Designing a minibinder against the regulatory protein RecX

We begin with an 88-residue helical minibinder lying against RecX, a regulatory protein from Magnetococcales, or possibly one domain of it. All structures and binding outcomes here come from computation, and none from measurement.

The target: MDAEALPPVLLQEADRPAYEQAIRWLARRPYSVWELQQRLLQGAVSQEQCQRVCARCQELGYLDDAAFALSRARYRLHHGGYGPRWVTAELRALHVGAEEIRCALTELLAEEDVLALARKALHKRFGAVDNGASAENMRDRQQKKRHYAFLARRGFDDEVIWQLIR

The starting binder: MEEPKKLIKLLKESAKKVIKKIKKFEDKDEAEDYLDKIDEIFFDILQKIFEEVDENSELGEKAIDAFEYFEEGTFKAAQEFYEEKEEE

Modelled complex:
């Protein structure tokens, strides 16, 4: 089984409990490198143990910020109803590098029209739209303000939003 | 009517609390889910007010002002998320 496997020589014997905990967490969902580091350091794990455990997880491919960025961005865009600005801000807060963020968004926005994503988010939140209503009364104006605020909070650019609610 | 006036005052006071709460969320996805629910409740209340109050009346304008205060305040609070692009 392990003739060609990487030896655990990078981990000290005392690291084993922290490593096994990290693997259990990673089995539940992906983490950014920084995020896993913060969670380990909240326990009784020293800075040096944290570095070794994360390095080992990176060697094995369990920690990979490029893969994390792509997976998180795909989920947010397709299932969360979020736009690119929201995803960029979230990934930055998780300390994912700018290159990984740019690559992930470039790939995903080539696959999916951002206008279609915004339309889906709007429809999921507010249901079928009455496009026959004009902006002649205050209620219709307030509804359009709700739609704009929602899409803007979700991280869609003004150019995209105005194409949908003009 | 006194019920619409009470609802308008409640909208304004609740909006202030929601705006403060938004700024304290650690999980921004959770904050967005919260806002979606609160926005629906606020809009439903606004519609109920308009069942008894003409939207073009003085009281109707106060209701709209309270709702706009909510929308603008939560939008501004959420915008801070994008502009706080912390280094590293």
């Amino acid at each position: 089984m392990d003739a060609e496997a990487l030896p655990p020589v990078l981990l000290q014997e005392a690291d084993r409990p922290a490593y096994e905990q990290a693997i259990r967490w990673l089995a539940r969902r992906p983490y950014s490198v920084w995020e896993l580091q913060q969670r380990l350091l909240q326990g009784a794990v020293s800075q040096e143990q944290c570095q070794r455990v994360c390095a080992r997880c990176q060697e094995l491919g369990y920690l990979d910020d490029a893969a994390f960025a792509l997976s998180r961005a795909r989920y947010r865009l397709h299932h969360g109803g979020y736009g690119p600005r929201w995803v960029t801000a979230e990934l930055r807060a998780l300390h994912v590098g700018a290159e990984e963020i740019r690559c992930a968004l470039t790939e995903l926005l080539a696959e999916e029209d951002v206008l279609a994503l915004a339309r889906k988010a709007l429809h999921k939140r507010f249901g079928a739209v009455d496009n026959g209503a004009s902006a002649e009364n205050m209620r219709d104006r307030q509804q359009k303000k709700r739609h704009y605020a929602f899409l803007a909070r979700r991280g869609f650019d003004d150019e995209v939003i105005w194409q949908l609610i003009r | 009517m006194e019920e619409p006036k009470k609802l308008i005052k409640l909208l304004k006071e609740s909006a202030k609390k929601v705006i403060k709460k938004i700024k304290k969320f650690e999980d921004k996805d959770e904050a967005e889910d919260y806002l979606d629910k609160i926005d629906e409740i606020f809009f439903d209340i606004l519609q109920k007010i308009f069942e008894e109050v003409d939207e073009n009346s003085e009281l109707g304008e106060k209701a709209i002002d309270a709702f706009e205060y909510f929308e603008e305040g939560t939008f501004k609070a959420a915008q801070e998320f994008y502009e706080e692009k912390e280094e590293e």

The binder presents its second and third helices to a mostly helical, arginine-rich surface. On the second, D29, E32, D36, D39 and E40 form salt bridges with a spread of target arginines: R76, R125, R146, R153 and R154. On the third, F67 rests on the target's R146, and F75 on its Y148, A149 and A152. Both chains have a Y82, so I will say whose I mean. Each step mutates the baseline, the best design so far.

Step 1. According to the prediction, E32→R makes the binder worse at holding the target. The glutamate pairs with the target's R153 and R154 and touches the target's Y82. With arginine there is no reliable pose to inspect, but a positive charge facing those arginines probably turns attraction into repulsion. We keep E32.

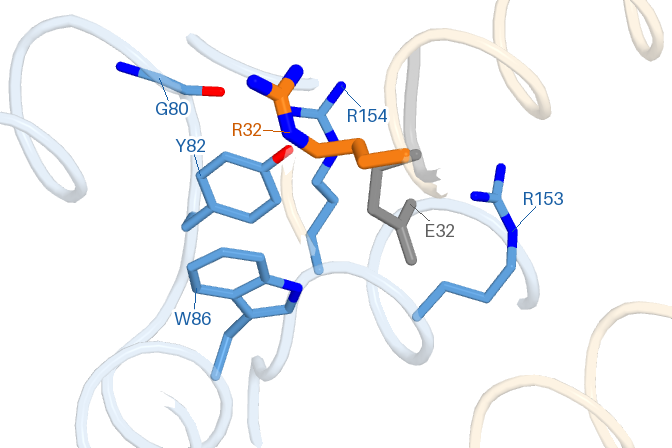
E32→R, overlaid on the baseline pose near target Y82, R153 and R154, with the old side chain gray, the new one orange and target residues blue. Dashes in these pictures mark polar contacts in a single prediction; the discussion ignores those that don't recur across predictions.

Step 2. Following E32→Q/D36→E/D39→G/F75→Y, the binder is expected to bind much less tightly, and its placement becomes uncertain. The original acids reach the target's R125, R146, R153 and R154, while F75 covers A149 and its neighbors. Losing negative charge at 32 and 39 is a plausible cause, but we cannot separate the four mutations.

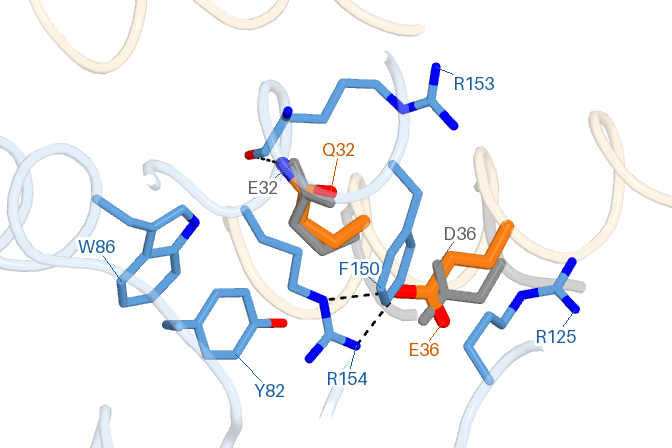
D36→E and E32→Q beside target R125, R153 and R154.

Step 3. F81→H, compared with the baseline, produces far looser predicted binding. The binder's F81, on the third helix, has no steady target contact in the starting model, and the variant cannot be placed with confidence. The contacts do not explain this result.

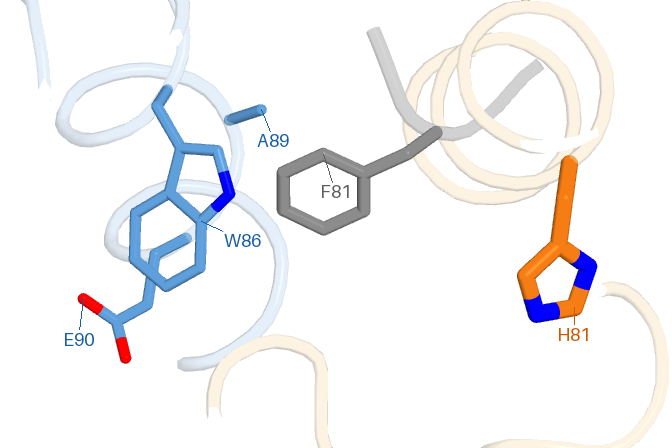
F81→H, overlaid on the baseline pose near target W86, A89 and E90.

Step 4. For E71→K, predicted affinity shows a steep decline. This third-helix glutamate lies against the target's R146. The lysine variant has no dependable pose, and I would infer that a positive charge is unwelcome so close to R146 and K145.

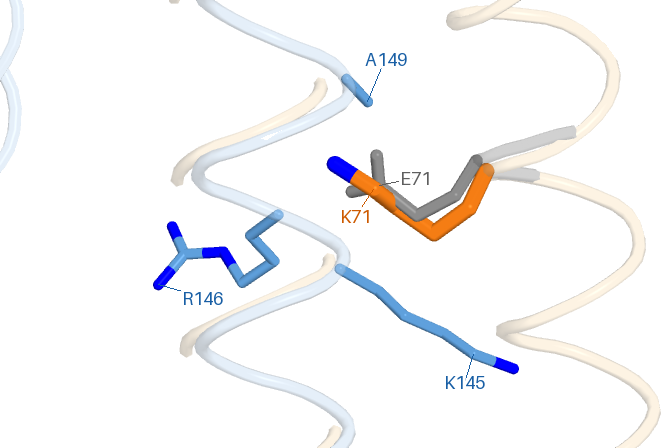
E71→K, overlaid on the baseline pose beside target K145, R146 and A149.

Step 5. The prediction has E55→A making the binder much worse at holding the target. E55, in the loop between the two contacting helices, hydrogen-bonds to the backbone of the target's R139. Alanine's methyl group cannot do that, which may be why the model no longer settles on a position for the binder.

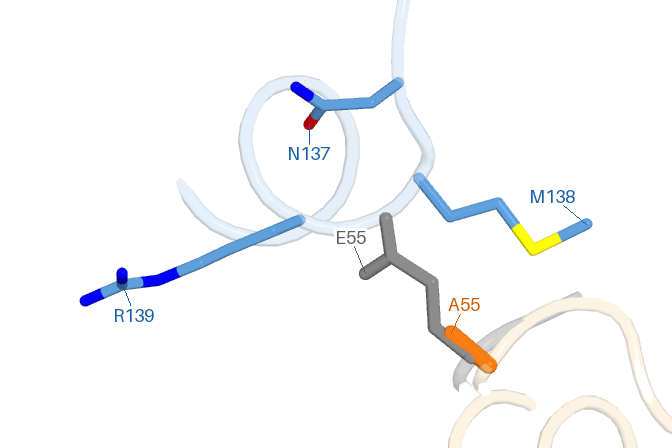
E55→A, overlaid on the baseline pose near target N137, M138 and R139.

Step 6. With E55→F, the binder is expected to bind far less tightly, again without a trustworthy pose. Phenylalanine supplies bulk, but no group to replace the hydrogen bond to the target's R139. Small and large nonpolar residues fare alike, suggesting that glutamate's polar, charged tip is what counts.

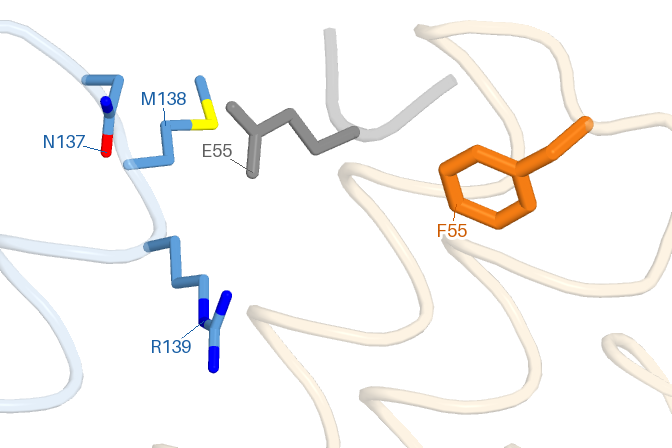
E55→F, overlaid on the baseline pose near target N137, M138 and R139.

Step 7. E68→S gives much looser computed binding than the baseline. From the third helix, E68 hydrogen-bonds to the target's Q142, packs against it and forms a salt bridge with K145. The serine variant has no clear placement; perhaps this small side chain cannot reach either partner.

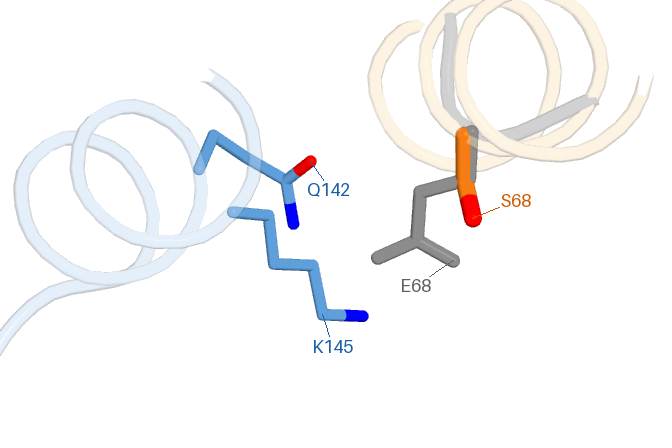
E68→S, overlaid on the baseline pose beside target Q142 and K145.

Step 8. For the binder's Y82→H, predicted affinity stays about level. The tyrosine, late in the third helix, touches the target's R85, W86, A89, R153 and G155 and hydrogen-bonds to the backbone of R153. Histidine keeps only W86, with small contact shifts elsewhere. Tyrosine's wider reach therefore seems dispensable, but with no gain, the baseline stands.

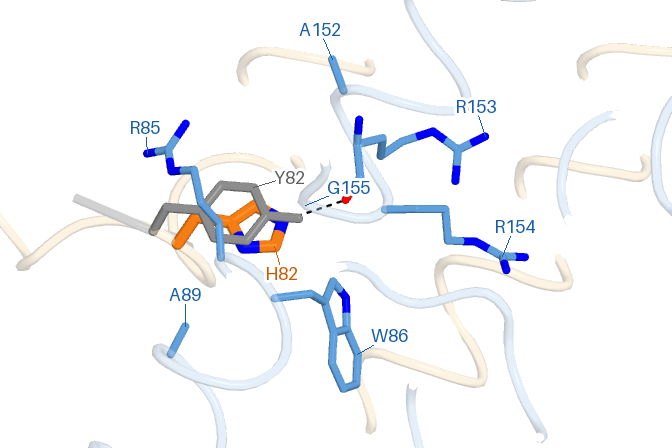
Binder Y82→H among target R85, W86, A89, R153 and G155.

Step 9. According to the prediction, F43→W/E61→A/F81→Y/E88→R greatly weakens the binder's hold. F43, on the second helix, sits against the target's Q143 and R146. E61 and E88 only graze its M138 and H95, respectively, and F81 has no steady partner. Tryptophan might crowd the space at 43, but without a credible pose or separate tests, the cause stays open.

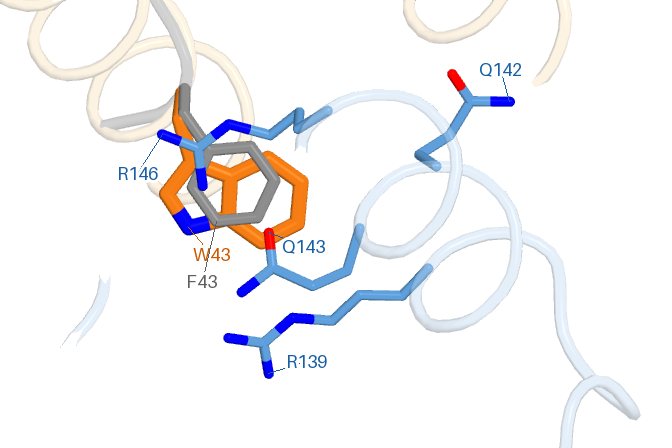
F43→W, overlaid on the baseline pose among target R139, Q142, Q143 and R146.

Step 10. Following K28→I/D29→R/D36→Y/F43→Y, modelled binding is far less tight, and no convincing arrangement emerges. All four lie on the second helix, where K28 touches the target's W86 and F43 its R146. Reversing the charge that pairs with the target's R76, and removing the one between R125, R153 and R154, probably hurts, though no individual share can be assigned.

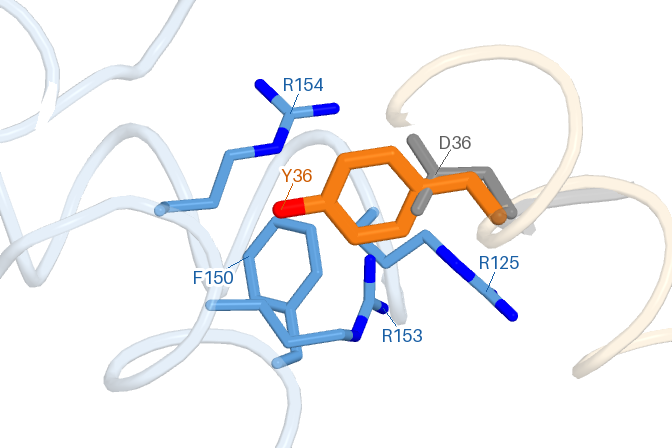
D36→Y, overlaid on the baseline pose among target R125, F150, R153 and R154.

Step 11. E68→D produces far tighter predicted binding than the baseline. Aspartate, one methylene shorter, keeps the hydrogen bond to the target's Q142 and the salt bridge to K145 while giving up the packing on Q142. Elsewhere, the binder's D39 settles against R146 and its F75 against R153, while its E32 loses the bridge to R154. A shorter, less flexible side chain that still reaches may seat the helix better, although the contacts hardly explain so large a gain. D68 joins the baseline.

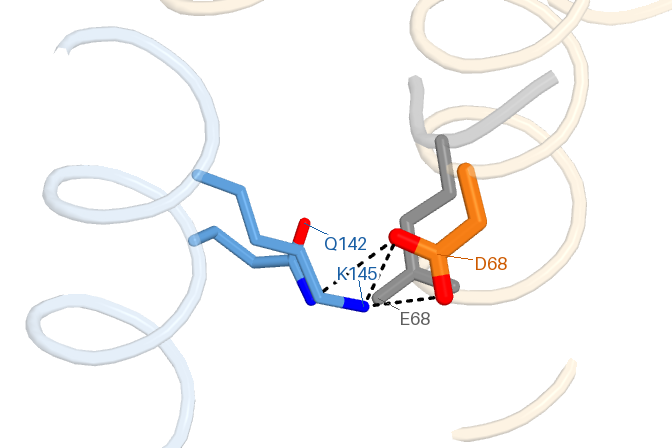
E68→D beside target Q142 and K145.

Step 12. For K28→L, predicted affinity declines. Leucine rests on the target's W86, just as lysine does. Farther away, the binder's D68 loses its hydrogen bond to Q142 and its F75 leaves A149, so the binder may shift a little. Making this contact more hydrophobic brings no evident benefit, and K28 stays.

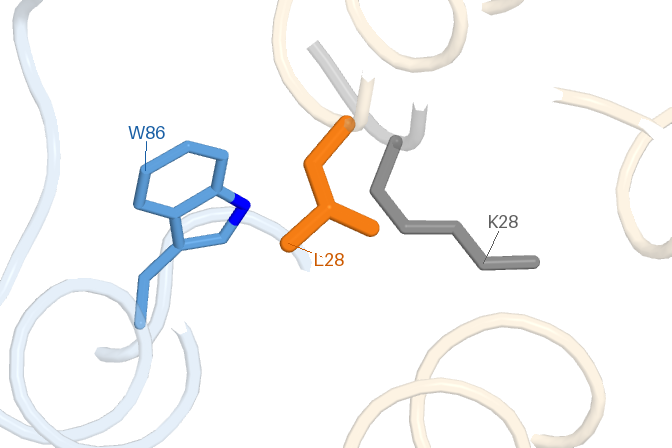
K28→L against target W86.

Step 13. The prediction is that Q47→N worsens the binder's hold. Both amides touch the target's R139 from the second helix. With the shorter one, the binder's E32 regains its bridge to R154, but its F75 loses A149 and its Y82 loses a hydrogen bond to the backbone of G155. These mixed changes give no clear explanation. We keep Q47.

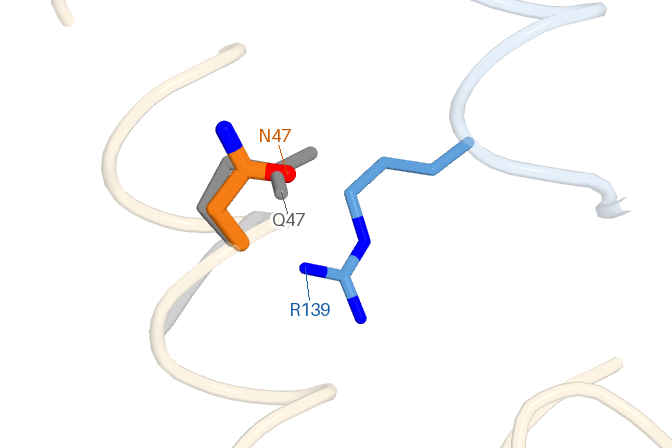
Q47→N beside target R139.

Step 14. After F81→Y alone, the binder is expected to bind much less tightly. In the current baseline, F81 nestles against the target's W86, A89 and E90; with one added hydroxyl, the pose becomes uncertain. Taken with the histidine result, this suggests a spot that prefers a wholly nonpolar ring.

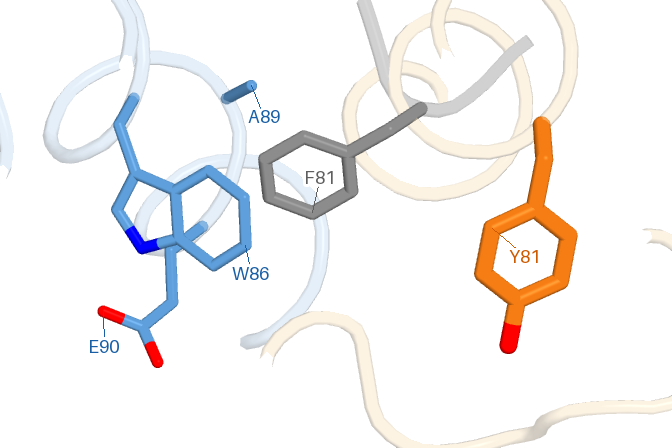
F81→Y, overlaid on the baseline pose against target W86, A89 and E90.

Step 15. D36→Y on its own produces far looser computed binding. The aspartate bridges to the target's R125, R153 and R154, makes a backbone hydrogen bond with R125 and touches F150. The variant has no reliable placement, presumably because a bulky neutral ring neither fits this cluster nor offsets its charge.

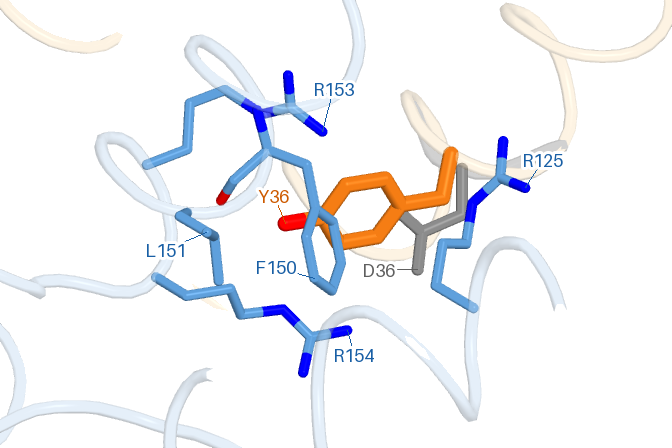
D36→Y, overlaid on the baseline pose among target R125, F150, R153 and R154.

Step 16. For D39→E/F50→M/E71→S/F81→T, predicted affinity falls sharply, leaving no firm pose. In the baseline, D39 pairs with the target's R125 and R146, F50 lies on R139, and E71 brushes K145, R146 and A149. Losing the F81 ring is a reasonable suspect, given the other substitutions there, but any of the four could contribute.

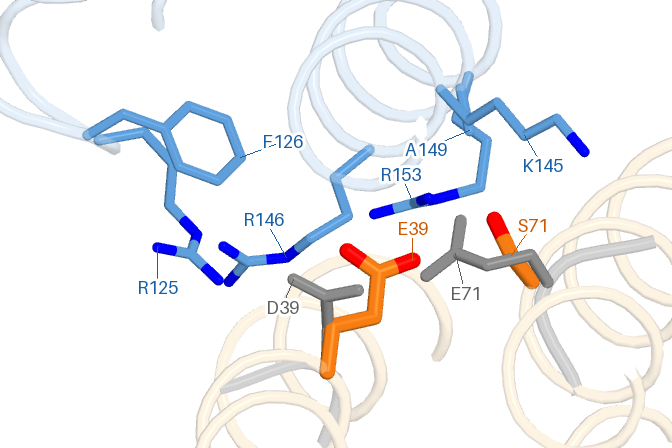
D39→E and E71→S near target R125, K145, R146 and A149.

Step 17. According to the prediction, L35→A/E40→D/F50→G/D68→N makes the binder better at holding the target. On the second helix, A35 still touches the target's R153, D40 keeps the salt bridges to R125 and R146, and G50 gives up the contact with R139. N68 trades the bond to Q142 and the salt bridge for a hydrogen bond and packing with K145, so a charge at 68 appears optional. The binder's D29 also gains packing on the target's Y82 and W86. Less bulk may let the surfaces fit better, but the credit belongs to the set, and all four are carried forward.

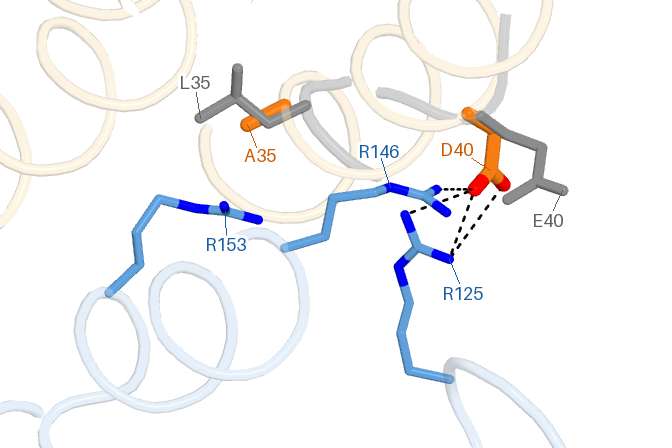
E40→D and L35→A beside target R125, R146 and R153.

Step 18. Following Y82→M, the binder is expected to bind more tightly. Methionine keeps tyrosine's contacts with the target's R85, W86 and G155 and adds A89, while a hydrogen bond to the backbone of A152 disappears. Since histidine merely matched tyrosine, flexible nonpolar packing seems to suit this position better than a ring with a polar group. M82 is kept.

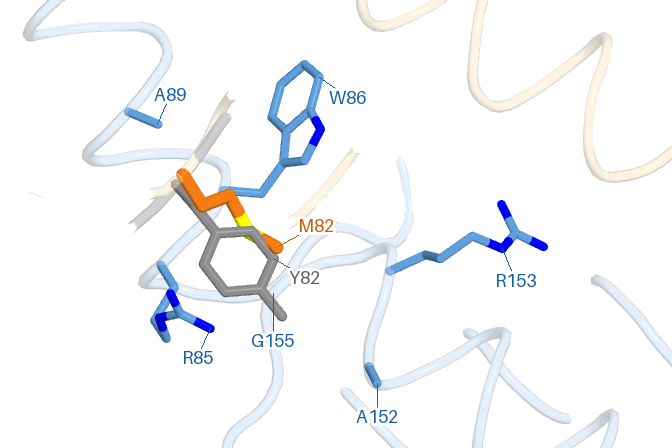
Binder Y82→M among target R85, W86, A89, A152 and G155.

That gives us the best design overall, L35→A/E40→D/F50→G/E68→N/Y82→M relative to the start. It has a confidently modelled interface and is predicted to bind far better than the starting binder.

The final binder: MEEPKKLIKLLKESAKKVIKKIKKFEDKDEAEDYADKIDDIFFDILQKIGEEVDENSELGEKAIDAFNYFEEGTFKAAQEFMEEKEEE

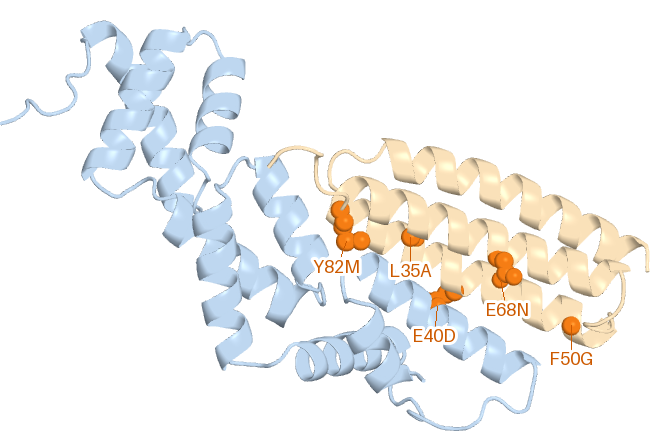
The whole final complex, with the target pale blue, the binder pale orange and side chains that differ from the start as orange spheres.

So what does RecX want? The predictions favor an acidic second helix facing its arginines. In the final model, the binder's D29 meets R76, E32 meets R153, D33 meets R154, D36 sits among R125, R153 and R154, and D39 and D40 share R125 and R146. Single mutations support this most directly at 32 and 36.

Around those charges, the predictions favor nonpolar packing: the binder's F81 and M82 against the target's W86 and A89, with F43 and F67 along Q142 and R146. They favor glutamate at binder position 55, which ends up paired with the target's R141, and a short polar side chain at 68 that can still reach K145. Aspartate has the clearest support there, and asparagine works in combination.

In the binder, the predictions argue against positive charge at 32 or 71, a bulky neutral ring at 36, nonpolar residues at 55, serine at 68 and polar groups at 81. They also prefer K28 to leucine and Q47 to asparagine, even though each replacement keeps its local contact.